Engineer: The target is a CoA-binding domain-containing protein: MPVETDAAIRDILEDETIAVVGCSSTPGKAAHDVPSYLLGQGYEIVPVNPFADEVFGRETVDSLADVEDEIDVVCVFRPSEEVQGIVGDALERDDVDSIWTQLGIRDDEAVARAEANGRAVVQDRCMKVEHRRLIA

The starting design is an 86-residue minibinder: VNYEEPFKALGLDGEEAFDYVLKNVLAYAQLYKDTGDESYLTKARAHMSSFVSDARKAGVDMSDKELFDLQMELKDRFLKVLDANQ

A model of the two together, with the target as the first chain:
């Protein structure tokens, strides 16, 4: 079951490094403004986007497999039909503790797969909204 | 939340369906901002998350890409209400 308690969400938000799949370079878009907020709160943000060259002064990486940093959390800003593939990429890494899909992004089967392989999942929530509610 | 029935009954196209949902999203976002009552956040989430699936079930004539872009616009508009300095 995806994570739904404030305590469990708060525990995930105390991690340090977030890979943002579908990270945008466009101010005013949630896929930019949410990770920009988190960067300002002291998180390390690893932008994953094969369609951009640079976000937040950092070169983007094309896929999770190409990320050299250790990653605690995978944050998803891609269509729901891509979540299964993103979960698969995250599960090929040993360092990803949790997967977080943003508002409107749901795949119950992908969530069940991630959880069966020992990863926590927050589904269909905004990391910025939850951080402001529970941390800040 | 079920938008399939009103989308079908009113014969809404994609832009009309978006506007129909957006009205509710913005109202609940403002109520959450004004009151701090988290039940309004939960309601806003429910309305945003229902849009794509209910539009597809209702047969709204839009591509998957167009529906996703509108879903993200709902989120963009929601966050803009919460971030406003009023």
């Amino acid at each position: 079951m995806p994570v739904e308690t404030d305590a469990a969400i708060r525990d995930i938000l105390e991690d340090e490094t977030i890979a943002v799949v579908g990270c945008s370079s466009t101010p005013g878009k949630a896929a930019h403004d949410v990770p920009s907020y988190l960067l300002g709160q002291g998180y390390e943000i690893v932008p994953v986007n094969p369609f951009a060259d640079e976000v937040f002064g950092r070169e983007t990486v094309d896929s999770l497999a190409d990320v050299e940093d250790e990653i605690d959390v995978v944050c998803v800003f891609r269509p729901s039909e891509e979540v299964q593939g993103i979960v698969g990429d995250a599960l090929e890494r040993d360092d990803v503790d949790s997967i977080w899909t943003q508002l409107g992004i749901r795949d119950d089967e992908a969530v069940a797969r991630a959880e069966a392989n020992g990863r926590a999942v927050v589904q269909d929530r905004c990391m910025k909204v939850e951080h402001r509610r529970l941390i800040a | 939340v079920n938008y399939e029935e009103p989308f079908k009954a009113l014969g809404l196209d994609g832009e009309e369906a978006f506007d129909y949902v957006l009205k509710n999203v913005l109202a609940y976002a403002q109520l959450y901002k004004d009151t701090g009552d988290e039940s309004y956040l939960t309601k806003a989430r429910a309305h945003m998350s229902s849009f794509v699936s209910d539009a597809r079930k209702a047969g709204v004539d839009m591509s998957d890409k167009e529906l996703f872009d509108l879903q993200m616009e709902l989120k963009d508009r929601f966050l803009k209400v919460l971030d406003a300095n009023q």

Where do they meet?

Analyst: Binder helices 3 and 4 face target loops bearing F77, P79 and L103, and helices bearing A30 and V129. Alongside these nonpolar residues, the target presents positively charged K29, K128, R132 and R133. Structures and outcomes here are computed, not measured, with each verdict resting on scores of predicted interfaces.

Engineer: Mutated positions are always the binder's, and the residues they touch are the target's. With the start as our reference, take L to A at position 41, R to A at 56 and D to V at 64.

Analyst: L41 on helix 3 rests against V129, R56 grazes E81, and D64 sits near that same acid. The candidate is expected to be a much weaker binder. It has no reliable placement; lost V129 packing is one possible cause.

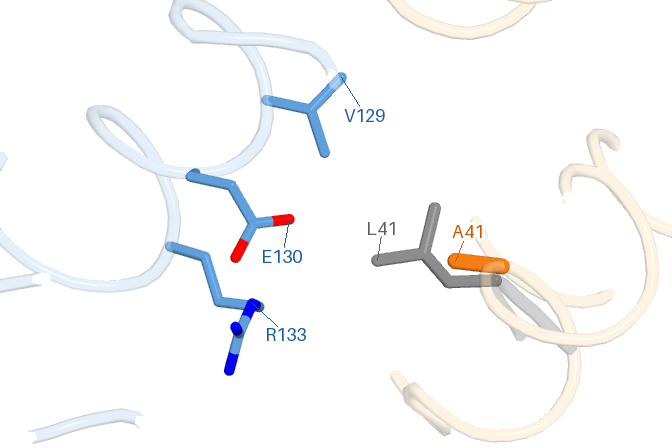
L to A at position 41, overlaid on the reference pose, with the old side chain gray, the new one orange, and target V129, E130 and R133 blue. Each close-up shows one of several predicted models, with close polar atoms joined by dashes; some don't hold up in repeat predictions, and the text doesn't count them.

Engineer: What about L to F at position 41 with L to Q at 79?

Analyst: Those leucines touch V129 and, from helix 4, A30 and C126. The pair is predicted to impair binding severely. No convincing complex emerges, perhaps because a ring crowds V129 or glutamine is too polar for its patch.

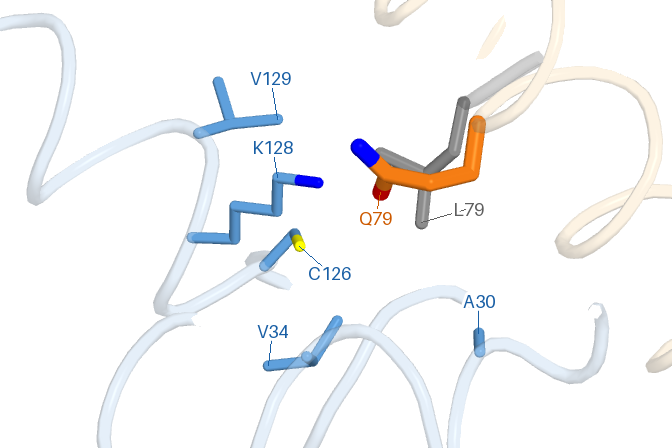
L to Q at position 79, near target A30 and C126.

Engineer: And R to M at position 45 with K to Q at 75?

Analyst: R45 touches L103 and the similarly charged R125. K75 contacts A30, L103 and C126 and hydrogen-bonds to Q102. This candidate is far superior by the score and becomes the reference. M45 covers L103 and V129, binder Q75 and Q71 hydrogen-bond to the L103 backbone, and binder F78 shifts from L103 to V129. Removing two positive charges probably suits this greasy, positively bordered patch, though neither mutation can be credited alone.

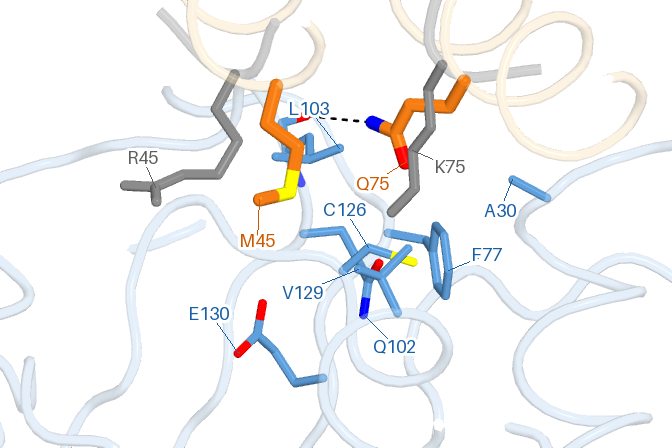
R to M at position 45 and K to Q at 75, around target Q102, L103 and V129.

Engineer: Take S to Y at position 49 and Q to I at 75.

Analyst: S49 hydrogen-bonds to D124, and Q75 to the L103 backbone. Replacing both is expected to hurt greatly. The binding mode is unresolved, but isoleucine's side chain cannot hydrogen-bond, and tyrosine may be too large.

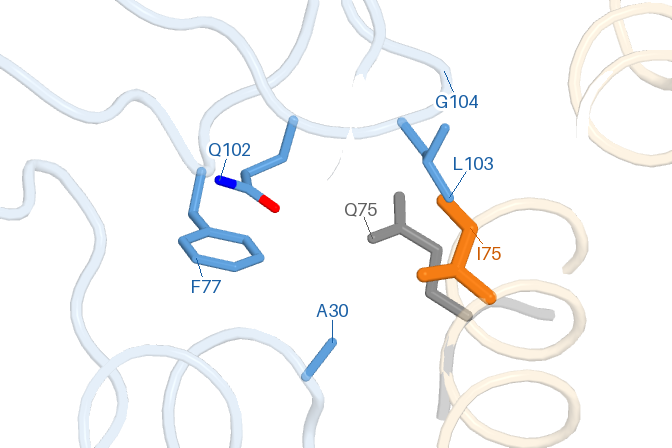
Q to I at position 75, beside target Q102, L103 and G104.

Engineer: How about M to D at position 45, F to I at 68 and D to W at 76?

Analyst: M45 covers L103 and V129, while F68 lies against R78, P79 and I105. D76 forms a salt bridge with K29 and a hydrogen bond to the A30 backbone. The result is far inferior by the score, with no dependable pose. Charge against nonpolar residues, a missing ring and a lost salt bridge could each contribute.

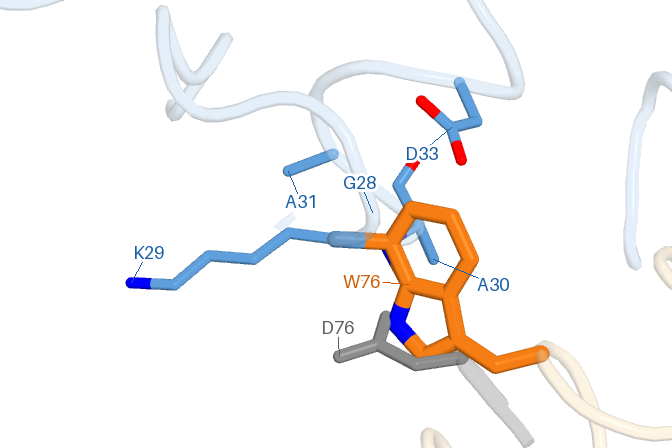
D to W at position 76, near target K29 and A30.

Engineer: What of M to W at position 48 and L to Y at 82?

Analyst: M48 touches L103, and L82 just reaches V129 and R132. A weaker binder is expected. W48 keeps L103 and Y82 packs against V129 and R132, but binder Q71 loses its backbone hydrogen bond. The larger rings may nudge the helices out of position.

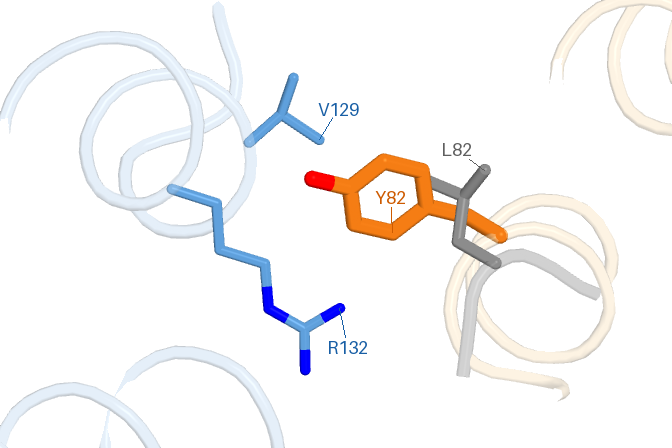
L to Y at position 82, beside target V129 and R132.

Engineer: Consider M to N at position 45, L to Y at 79 and D to A at 83.

Analyst: M45 meets L103 and V129, L79 meets A30, and D83 pairs with K128 and R132. These mutations are predicted to impair binding sharply. The placement is uncertain, though alanine cannot keep those salt bridges, and asparagine probably covers L103 poorly.

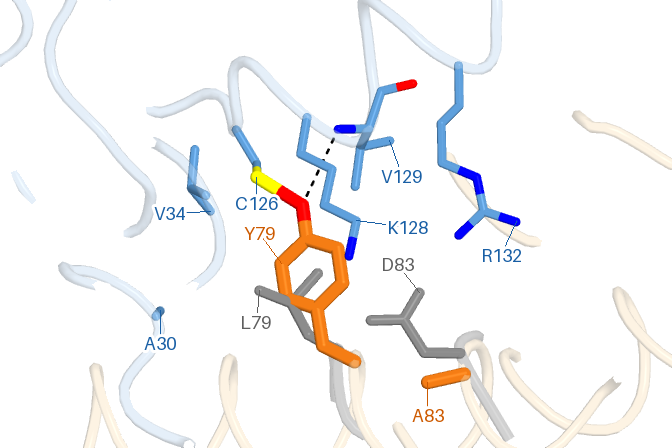
L to Y at position 79 and D to A at 83, near target A30, K128 and R132.

Engineer: Suppose those become M to F at position 45, L to I at 79 and D to E at 83.

Analyst: The same contacts are at stake, and this set is expected to hurt badly. F45 keeps only L103, I79 moves to C126, and E83 pairs only with K128. Binder L41 and F78 also leave V129, suggesting that shape matters even when chemical class is preserved.

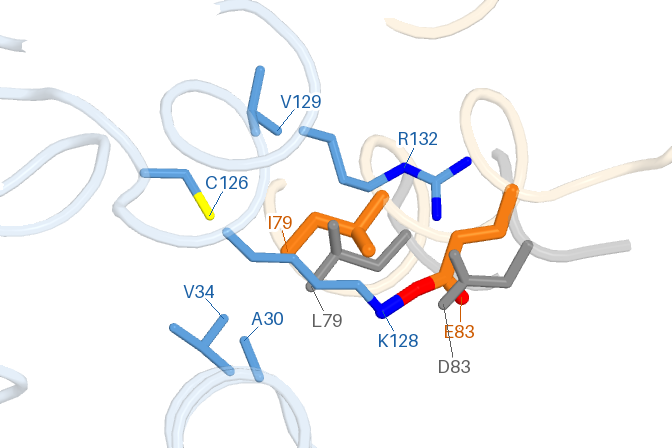
L to I at position 79 and D to E at 83, near target C126, K128 and R132.

Engineer: And M to V at position 72 with D to E at 76?

Analyst: M72 brushes F77, L103 and I105, while D76 holds K29 and A30. By the score, the candidate is far inferior. V72 only skims A30. E76 keeps the backbone hydrogen bond and touches G28, K29 and A30, but loses the salt bridge. Side-chain length may matter at either position.

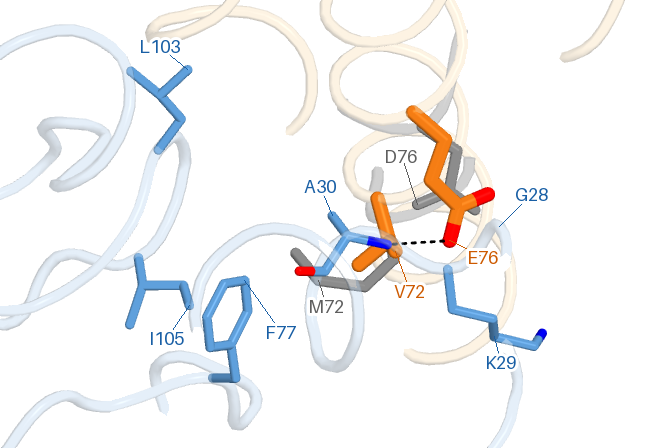
M to V at position 72 and D to E at 76, near target K29, A30 and F77.

Engineer: What about E to P at position 38, L to E at 79 and D to E at 83?

Analyst: E38 pairs with R133, L79 touches A30, and D83 bridges K128 and R132. Together the mutations are predicted to impair binding. P38 touches R133 without a salt bridge, E83 keeps both partners, and E79 trades A30 for K128. That new charge pair may not repay the lost nonpolar contact.

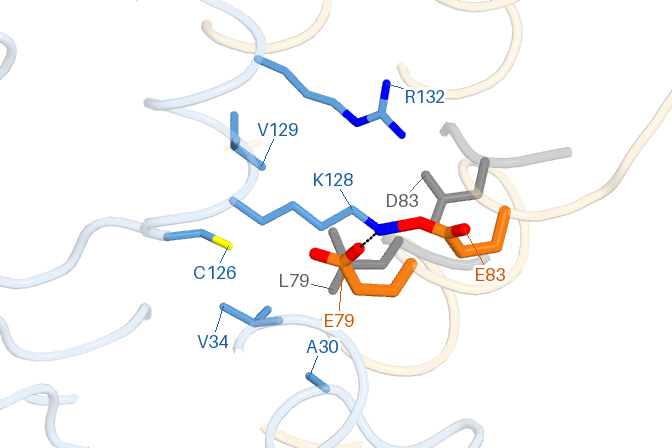
L to E at position 79 and D to E at 83, near target A30, K128 and R132.

Engineer: Take F to R at position 68 and L to I at 79.

Analyst: F68 lies on R78, P79 and I105, and binder L79 on A30. This is expected to be a far weaker binder. No trustworthy arrangement appears; arginine might repel R78, and isoleucine's branching might fit poorly.

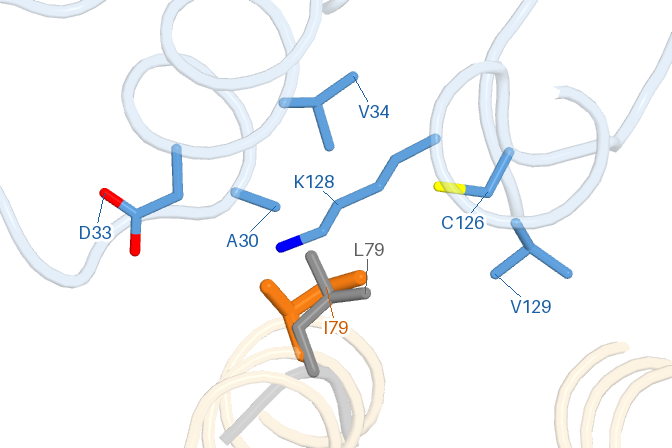
L to I at position 79, near target A30, V34 and C126.

Engineer: How do L to I at position 41 and L to K at 82 fare?

Analyst: L41 contacts V129, and L82 lightly touches V129 and R132. The changes are expected to hurt considerably. Without a settled pose, I can only suspect altered packing at V129 or repulsion between lysine and R132.

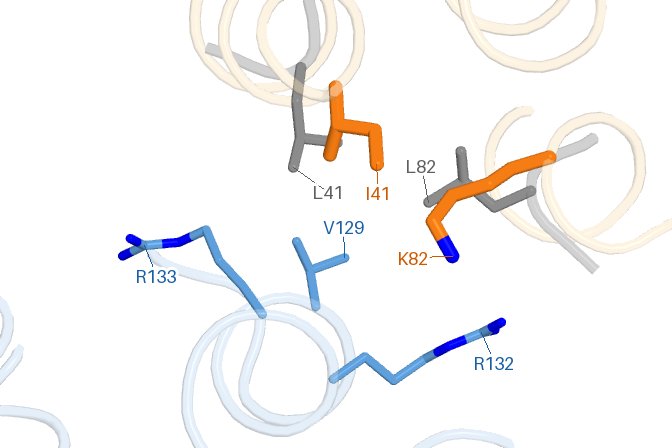
L to I at position 41 and L to K at 82, near target V129, R132 and R133.

Engineer: And F to E at position 68 with D to Y at 76?

Analyst: F68 covers the R78 and P79 loop, and D76 engages K29 and A30. The candidate is greatly inferior by the score and cannot be placed reliably. Losing either the aromatic packing or the charge pair could explain that.

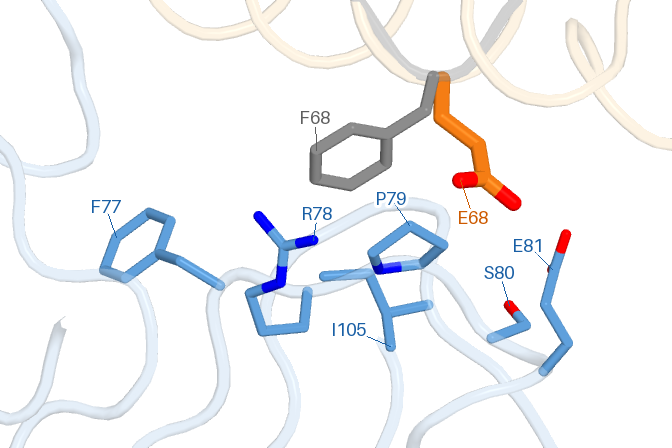
F to E at position 68, overlaid on the reference pose, near target R78, P79 and E81.

Engineer: Consider P to V at position 6, E to P at 38 and N to D at 85.

Analyst: Only E38 has a steady partner, R133. The candidate is about level by the score, so the reference stays. P38 still touches R133, while the salt bridge and the hydrogen bonds from binder S49 and Q71 vanish, suggesting they are dispensable here. The earlier loss involving P38 therefore more likely came from position 79 or 83.

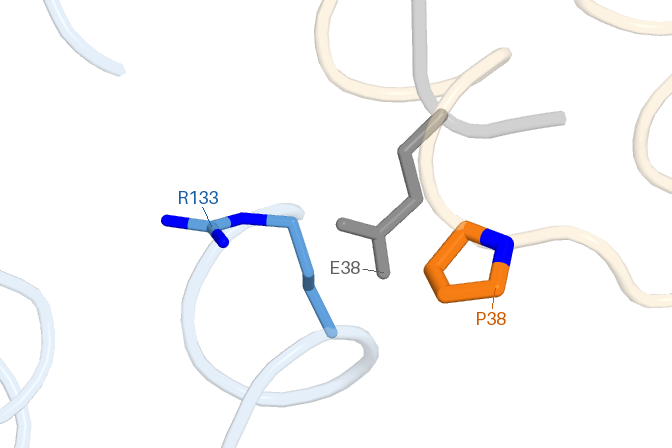
E to P at position 38, beside target R133.

Engineer: What about E to A at position 4 and M to I at 48?

Analyst: E4 on helix 1 has no lasting target contact, and M48 touches L103. This pair is predicted to improve binding and is carried forward. I48 retains L103, binder M72 settles against F77, and binder Q71 moves its hydrogen bond to the G104 backbone. Compact isoleucine may seat the helices better, although its effect is not isolated.

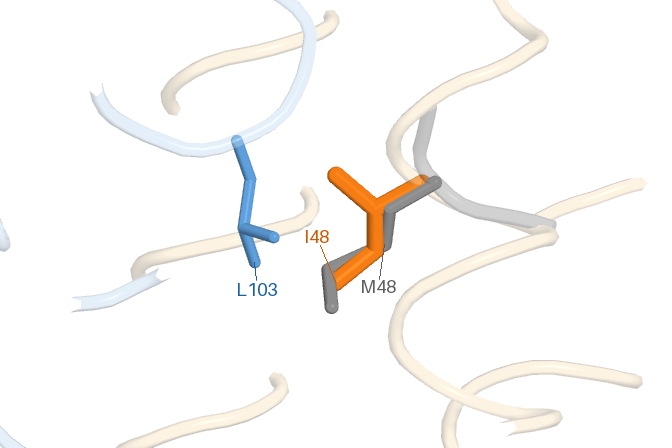
M to I at position 48, beside target L103.

Engineer: And Y to N at position 3, K to A at 57 and L to A at 70?

Analyst: None consistently touches the target. The candidate is expected to be a stronger binder and becomes the reference. The new residues make no steady contacts either, while binder F68 loses I105 and binder Q71 its hydrogen bond. The contacts do not explain this gain.

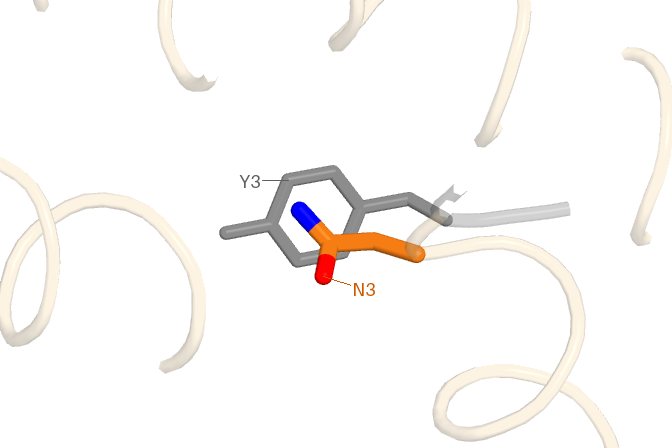
Y to N at position 3, with no target residue close enough to draw.

Engineer: Which design is best overall?

Analyst: That one, far superior to the start by the score. It carries N3, A4, M45, I48, A57, A70 and Q75: VNNAEPFKALGLDGEEAFDYVLKNVLAYAQLYKDTGDESYLTKAMAHISSFVSDARAAGVDMSDKELFDAQMELQDRFLKVLDANQ

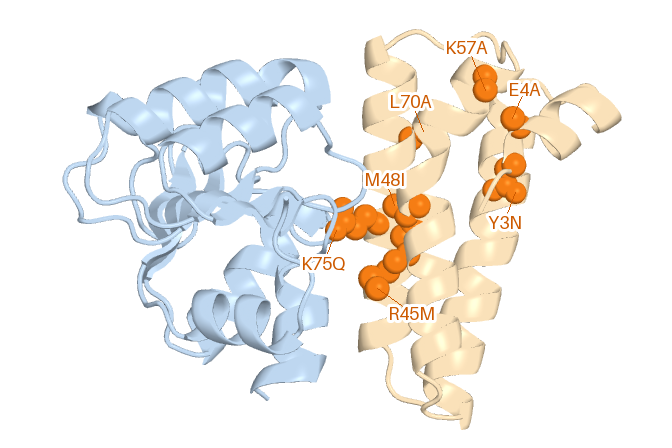
The final complex, with the target pale blue, the binder pale orange and side chains that differ from the start as orange spheres.

Engineer: So what does this target want?

Analyst: The predictions favor nonpolar coverage of target L103 and V129 by binder L41, M45, I48 and F78, with neutral Q75 alongside. They also favor aromatic F68 against target R78 and P79, M72 against target F77, and L79 against target A30. At the edges, short acids suit the target's positive charges: binder D76 by K29, and binder D83 by K128 and R132. Position 38 appears more tolerant.

They disfavor charge at binder positions 45 and 68, added bulk at 48 and 82 together, and replacing L41, D76 or L79, even with close relatives. Because every candidate combines mutations, these preferences remain inferences about individual positions.